# An antibody interface with Holliday junction resolvase

The target is a bacterial Holliday junction resolvase, an enzyme that cuts four-way DNA junctions. The site bound in the models combines a partly acidic helix near the end of the sequence, a proline-rich loop and a neighbouring charged loop.

Target sequence: MGGQMSRRKGARFERWLVHRFREAMPDGDVRRGLQSRGGEEVPDVDAPPFWVEAKRGRKPNIRGALRQVIEAAPPGRIPIAVVRDDRAEPHVTLTLDDFLDLVAEWWALRSR

Starting antibody Fv: VH: QITLKESGPTLVKPTQTLTLTCTVSGFSLSTLLIHWIRQPPGKALEWLGVIARLDRLFYNAAFMSRLTITKDNSKNQVVLTMNNMDPVDTATYYCARLFGLIGTFIYWGQGTLVTVSS VL: DIQMTQSPSSLSASVGDRVTITCKASQDIYKNLAWYQQKPGKAPKLLIYDAKNLFTGVPDRFSGSGYGTDFTFTISSLQPEDIATYFCQQSRKFTFTFGQGTKLEIK

Predicted structure:
Amino acid sequence: MGGQMSRRKGARFERWLVHRFREAMPDGDVRRGLQSRGGEEVPDVDAPPFWVEAKRGRKPNIRGALRQVIEAAPPGRIPIAVVRDDRAEPHVTLTLDDFLDLVAEWWALRSR
Amino acid sequence: QITLKESGPTLVKPTQTLTLTCTVSGFSLSTLLIHWIRQPPGKALEWLGVIARLDRLFYNAAFMSRLTITKDNSKNQVVLTMNNMDPVDTATYYCARLFGLIGTFIYWGQGTLVTVSS
Amino acid sequence: DIQMTQSPSSLSASVGDRVTITCKASQDIYKNLAWYQQKPGKAPKLLIYDAKNLFTGVPDRFSGSGYGTDFTFTISSLQPEDIATYFCQQSRKFTFTFGQGTKLEIK
Repeated sequence: MGGQMSRRKGARFERWLVHRFREAMPDGDVRRGLQSRGGEEVPDVDAPPFWVEAKRGRKPNIRGALRQVIEAAPPGRIPIAVVRDDRAEPHVTLTLDDFLDLVAEWWALRSR
Repeated sequence: QITLKESGPTLVKPTQTLTLTCTVSGFSLSTLLIHWIRQPPGKALEWLGVIARLDRLFYNAAFMSRLTITKDNSKNQVVLTMNNMDPVDTATYYCARLFGLIGTFIYWGQGTLVTVSS
Repeated sequence: DIQMTQSPSSLSASVGDRVTITCKASQDIYKNLAWYQQKPGKAPKLLIYDAKNLFTGVPDRFSGSGYGTDFTFTISSLQPEDIATYFCQQSRKFTFTFGQGTKLEIK
């Protein structure tokens, strides 16, 4: 599998993922990351409140993707890694602490 | 129920270092990011900083040369240290928890007024 | 940093009046704007998040609208307990920034 094919898979996966986030959050401002003129860090997919690292390929490095997004995300954003192995369903990975924080926030907001 | 409480001195002399402690009850610091925010009398709130995931430090650029934020998970405490205090730093200091899903501060401490004067 | 500018800085109104406060961001913040109420000596309380959504337990006389850079906060029928300072906060971009506030008084 050549480098050109891997880059195409990655770009297609990011665009597909933007579409999926837009379906889940139709009024959300979901985009692929674009290089800022100010030189700011950008995610692979910008899906506020999420800061998304997207990896697609054979035996993708899940732990590496998660580490990378945690190190890049600014405060106020929730770092997640969305990873898809060839022939497999995509999975989302985040830290247990971030997941439980989301659960607590969802629980508090649902009690309306 | 989560509660936040700021503690520390209420009077500081110019050039001295301010140390404030935020004590968290009801939740573990390992599951929360606690931010420091201040409000000078009659003026807008100013976000100061946070110690974030992997103990990464984020500070408001206007204050970053004078700020240190540390935490002690075993005591459920977050500590703000601000060097070289000046009378313009007179403010009520808050610790607060951000709700990441909606990007807002919902849980706030009561605040502590710190006066900087001779 | 994104500057948040409110108008007016203060406002007097009678009970029952419709009150409108505006907040302008120096750059596009999409829907990432919150409105807070703050009474003297107290910490802020969240009223509205994501520009238009009422937080749990907030009376429906409070409302918000806007997208991008221009946002509006409205009290449809002012009540005596609404005396407070109101301010906006953007959450689009670190560092978080706040409007200077609008002090609301009863005539």

All structures and outcomes here are computed predictions, and none has been checked by experiment. Binder residues carry H: for the heavy chain or L: for the light chain, while target residues have no prefix. Numbering is sequential along each chain, not an antibody scheme. Each variant is made from, and compared with, the best design so far.

## The heavy-chain loops

Q: What does H:L54Y do in CDR-H2?

A: Predicted binding is about the same, so leucine stays. Both side chains rest against I70, suggesting that the ring adds little to a nonpolar contact that leucine already supplies.

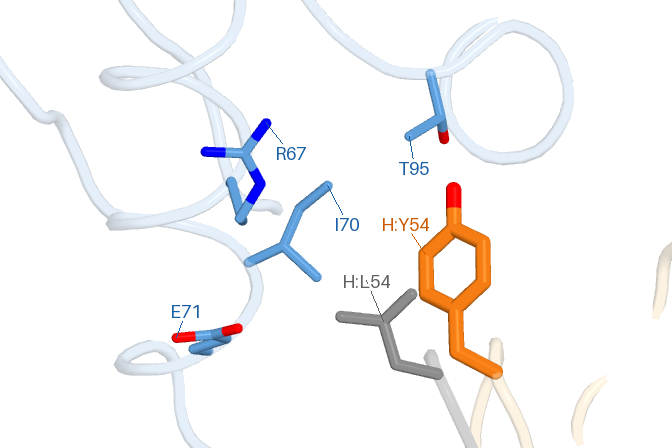
H:L54Y is shown near I70 and E71, with the old side chain gray, the new one orange and target residues blue. The close-ups each come from a single predicted structure, whose polar contacts are dashed; the text follows the consensus of the predictions, so the two can differ.

Q: How does H:F99Y fare in CDR-H3?

A: It leaves predicted binding essentially unchanged and is not kept. Either ring lies against E105 and A108 on the helix, and the added hydroxyl finds no hydrogen-bond partner on the target.

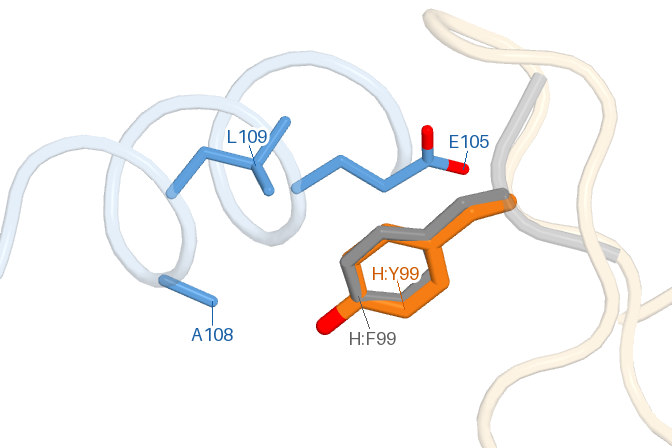
H:F99Y is shown beside E105, A108 and L109.

Q: What follows from H:R53Y in CDR-H2?

A: Predicted binding is weaker, and arginine stays. It touches I70, P79 and D98 and forms a salt bridge with D98. Tyrosine cannot supply that charge, a plausible cause, though the variant cannot be placed reliably enough to show its contacts.

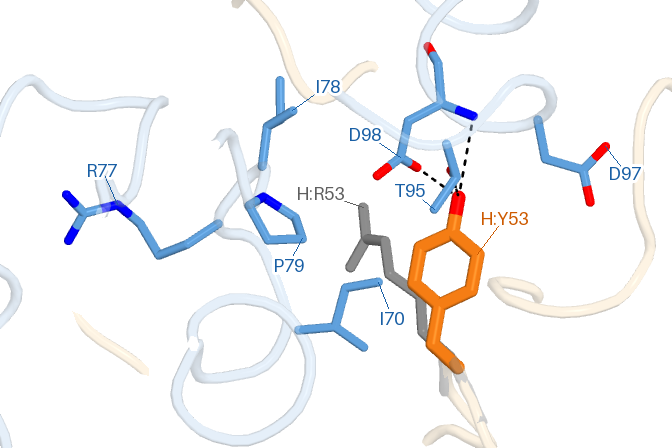
H:R53Y is shown with target residues including I70, P79 and D98.

Q: What about H:V50G, in the same loop?

A: Predicted binding is much weaker, so the swap is dropped. Valine sits against the ring of P75, and glycine has no side chain to do so. Lost nonpolar packing or a looser binder loop could be responsible, but the variant's modelled position is too uncertain to tell.

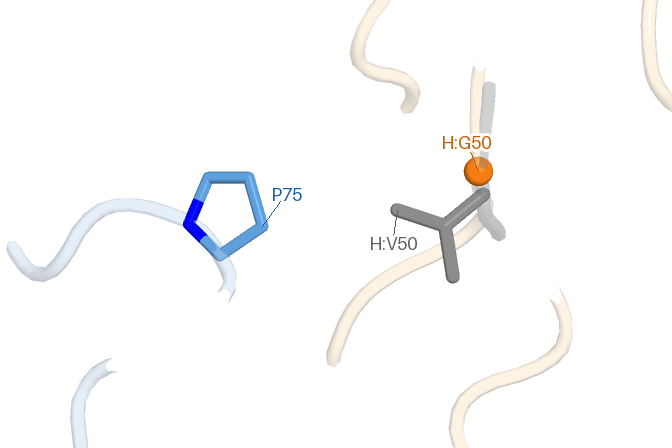
H:V50G is shown next to P75.

Q: How does H:S30H in CDR-H1 compare?

A: Predicted binding holds level, and serine remains. Both residues only graze D97. Elsewhere, L:Y30 gains a hydrogen bond to R31 and L:R92 a salt bridge to D29, without evident benefit.

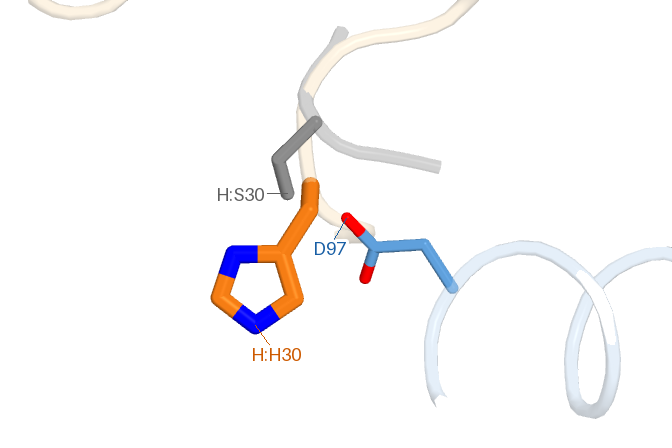
H:S30H is shown near D97.

Q: What does H:G100R do in CDR-H3?

A: Predicted binding is much stronger, making this the best design so far. Glycine offers only a backbone hydrogen bond to E105. Arginine keeps it, lies along G76 and I78, hydrogen-bonds to the backbone of R77 and forms salt bridges with D98 and D101.

Its long, positive side chain probably suits this spot because it reaches both the proline-rich loop and the acidic helix. Nearby, H:T31 gains contacts with D97, L100 and D101, while H:R53 loses some packing.

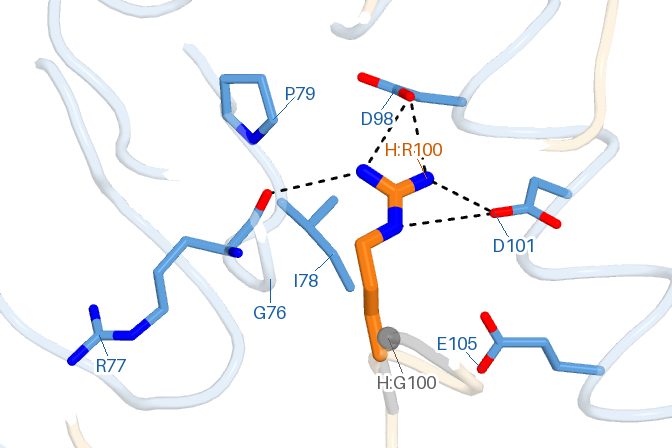
H:G100R is shown among G76, R77, I78, D98, D101 and E105.

## CDR-H1, CDR-H2 and CDR-L1

Q: What happens when H:T31S, H:L54G, L:Y30N and L:K93S are combined across CDR-H1, H2, L1 and L3?

A: Predicted binding is about the same, and none is carried forward. H:S31 touches D97 but lacks threonine's hydrogen bond to it and its packing against L100 and D101. H:G54 gives up I70, L:N30 keeps D29 but loses R31, and L:S93 loses a salt bridge to E40.

These contacts may be dispensable, or new ones between H:R53 and T95 may compensate. The individual effects cannot be separated.

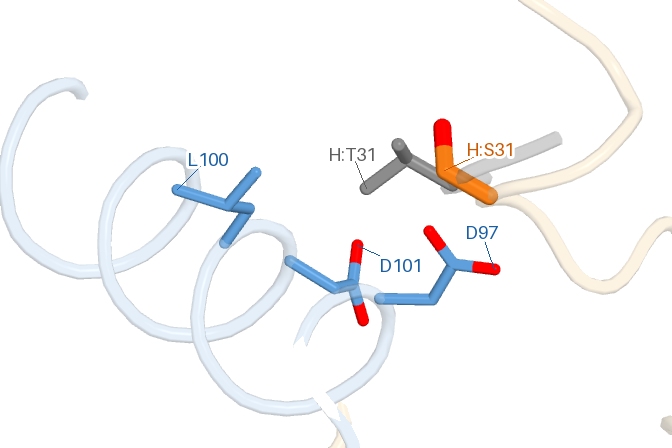
H:T31S is shown with D97, L100 and D101.

Q: How does H:R56H fare in CDR-H2?

A: There is no clear change in predicted binding, so arginine stays. Histidine still touches E71 but loses the hydrogen bonds to the backbone of I70, E71 and A73, which suggests that they contribute little overall.

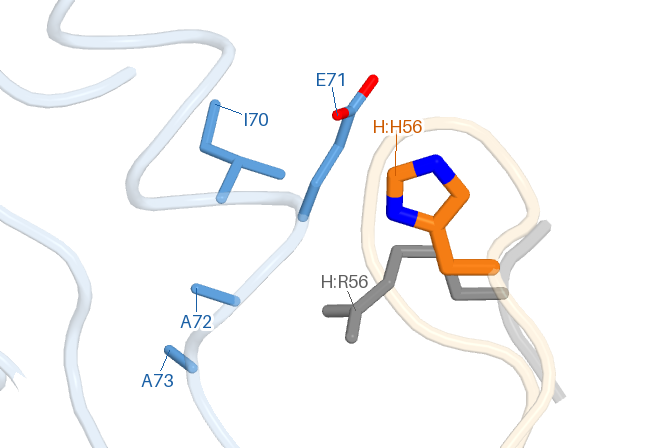
H:R56H is shown beside I70, E71, A72 and A73.

Q: What follows from L:N32Y in CDR-L1?

A: Predicted binding is stronger, and this variant becomes the best design so far. Asparagine hardly reaches D29, whereas tyrosine fits against G28, D29 and P48 and hydrogen-bonds to the D29 backbone. The larger side chain seems to span a gap, offering both a packing surface and a polar tip.

L:Y30, L:Y67 and L:R92 also gain contacts with this charged loop, although CDR-H1 loses some with the helix.

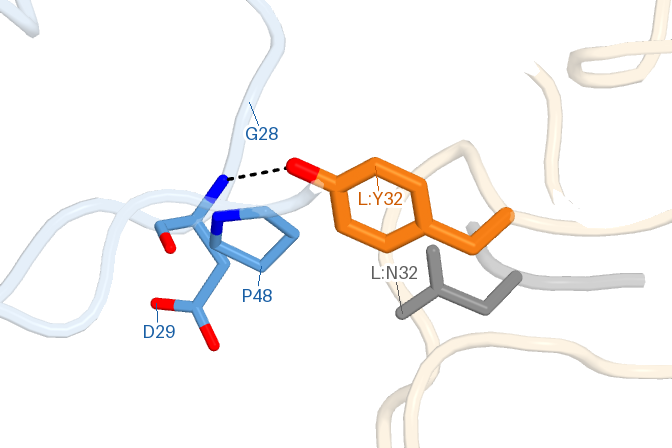
L:N32Y is shown with G28, D29 and P48.

Q: What does H:L32G do in CDR-H1?

A: Predicted binding hardly moves, and leucine is retained. It has no consistent target contact here and glycine only brushes D101, so there is apparently little to lose.

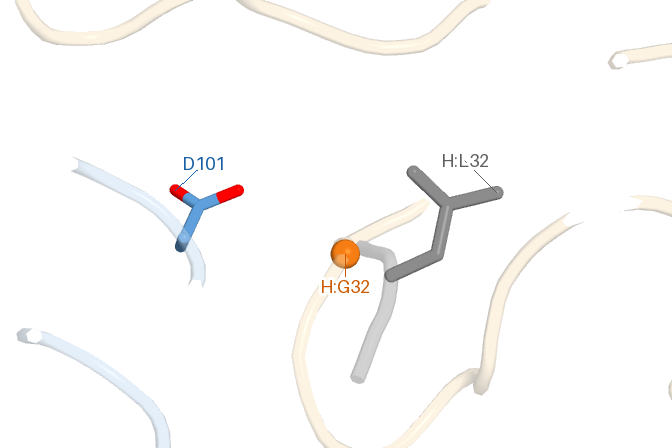
H:L32G is shown near D101.

Q: How does L:Y30E in CDR-L1 compare?

A: The swap makes predicted binding weaker and is set aside. Tyrosine hydrogen-bonds to D29 and R31 and leans on D29. Glutamate forms a salt bridge with R31, but also puts a negative charge against D29.

Repulsion is a likely cause, since neutral asparagine is tolerated here in the earlier combined variant. Lost packing by L:K31, L:Y32 and H:L101 may also contribute.

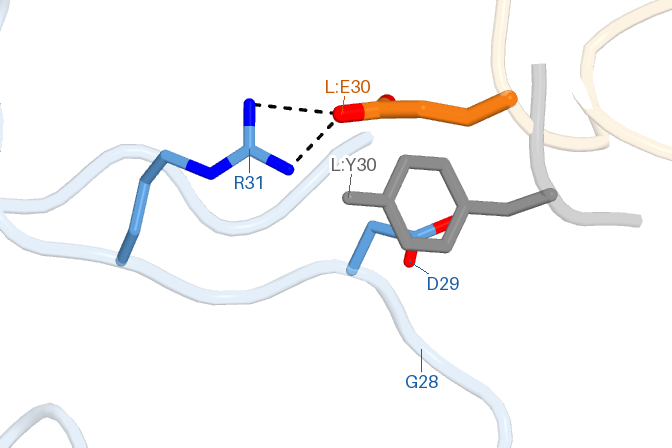
L:Y30E is shown beside G28, D29 and R31.

## The second and third CDRs of both chains

Q: What happens when H:I102T in CDR-H3 joins L:K93N, L:F94N and L:F96Y in CDR-L3?

A: Together they give stronger predicted binding, and all four enter the best design so far. H:T102 touches L109, as isoleucine does. L:N93 skims D29, where lysine by now has no steady partner. L:N94 keeps P74 and trades P75 for packing and a hydrogen bond with R77. L:Y96 grazes G76, while phenylalanine grazes both P75 and G76.

Elsewhere, H:L33 and H:A52 close onto P75, and L:R92 loses its salt bridge with D46. The polar contact with R77 and the new proline packing could each help, but no single swap can take the credit.

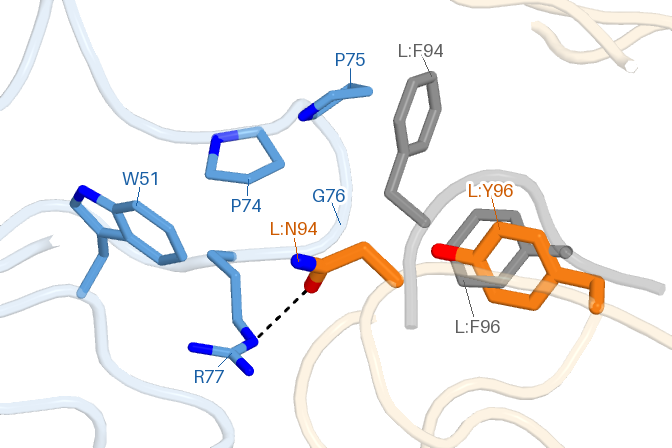
L:F94N and L:F96Y are shown with W51, P74, P75, G76 and R77.

Q: What does L:F55L do in CDR-L2?

A: Predicted binding stays similar, and phenylalanine remains. Its ring rests on L109, which leucine scarcely reaches, so close packing from this position appears optional.

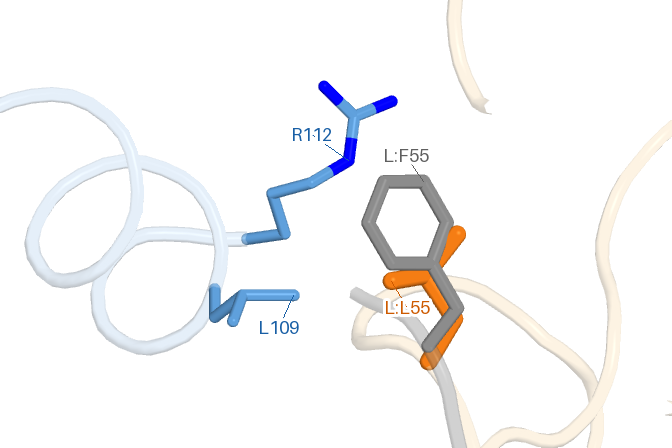
L:F55L is shown near L109 and R112.

Q: How does H:R56K fare in CDR-H2?

A: With predicted binding about level, the swap is not kept. Arginine now hydrogen-bonds to the backbone of E71, A72 and A73, and lysine only to that of E71. As with histidine, the fuller network seems unnecessary.

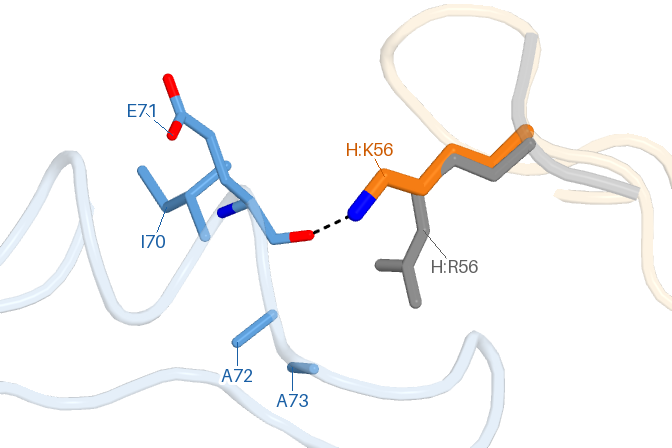
H:R56K is shown with I70, E71, A72 and A73.

Q: What follows from L:R92K in CDR-L3?

A: Predicted binding is essentially unchanged, so arginine stays. Both residues form a salt bridge with D29, which may explain the tie. Lysine avoids arginine's close approach to the positive R31, but L:Y32 loses its packing against D29.

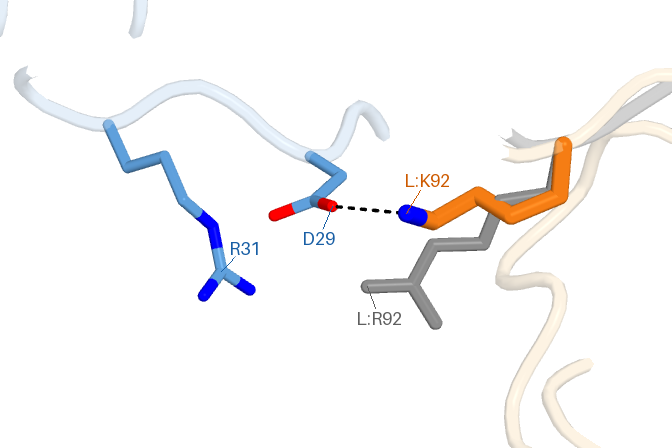
L:R92K is shown beside D29 and R31.

Q: What about L:T56K in CDR-L2?

A: It makes little difference to predicted binding and is not adopted. Threonine hydrogen-bonds to the backbone of A108 and L109 and sits against S111, whereas lysine only brushes A108 and S111. A new salt bridge between L:D60 and R112 may offset the loss.

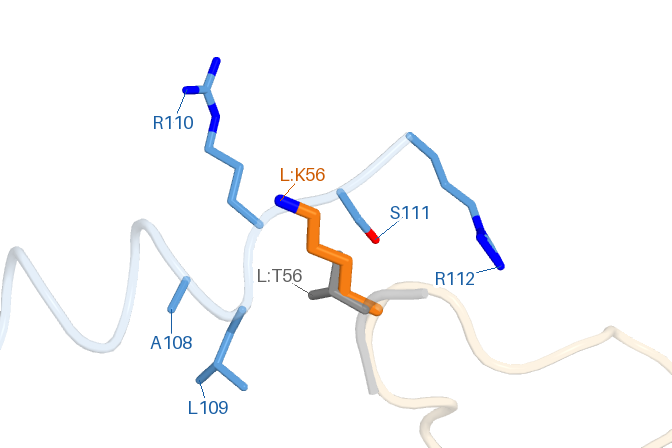
L:T56K is shown with A108, L109, S111 and R112.

## The whole interface

The best design overall carries H:G100R, H:I102T, L:N32Y, L:K93N, L:F94N and L:F96Y. Its predicted binding is much stronger than that of the starting design, and its interface is modelled with confidence.

Final sequence: VH: QITLKESGPTLVKPTQTLTLTCTVSGFSLSTLLIHWIRQPPGKALEWLGVIARLDRLFYNAAFMSRLTITKDNSKNQVVLTMNNMDPVDTATYYCARLFRLTGTFIYWGQGTLVTVSS VL: DIQMTQSPSSLSASVGDRVTITCKASQDIYKYLAWYQQKPGKAPKLLIYDAKNLFTGVPDRFSGSGYGTDFTFTISSLQPEDIATYFCQQSRNNTYTFGQGTKLEIK

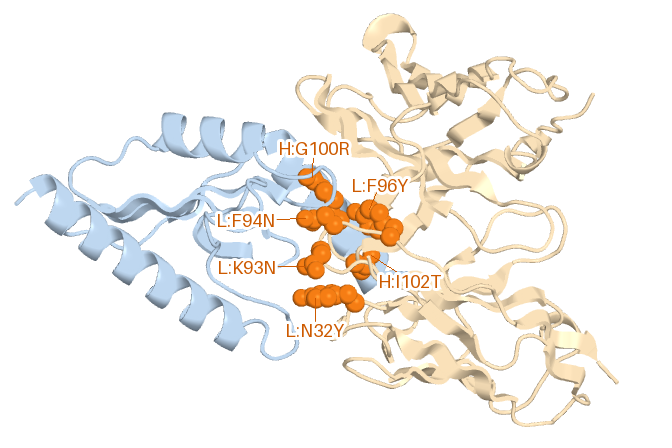
The final complex is shown with the target pale blue, the binder pale orange and side chains that differ from the start as orange spheres.

At the acidic helix, the predictions favor long, positive side chains: H:R100 pairs with D98 and D101, and H:R53 with D98. Farther along, H:F99 and H:L101 supply nonpolar packing around E105 and L109, with tyrosine an equal alternative to H:F99.

At the proline-rich loop, they favor nonpolar cover for P75, notably from H:V50. The polar L:N94 beside R77 is supported only as part of its group of swaps. At the charged loop, they favor neutral side chains that can both pack and hydrogen-bond around D29, especially L:Y32.

The swaps to avoid, according to the models, are glycine for H:V50, tyrosine for H:R53 and an acidic glutamate for L:Y30. Positions such as H:L54, H:R56, L:F55 and L:T56 tolerate the swaps tried, so a visible contact does not always matter to predicted binding.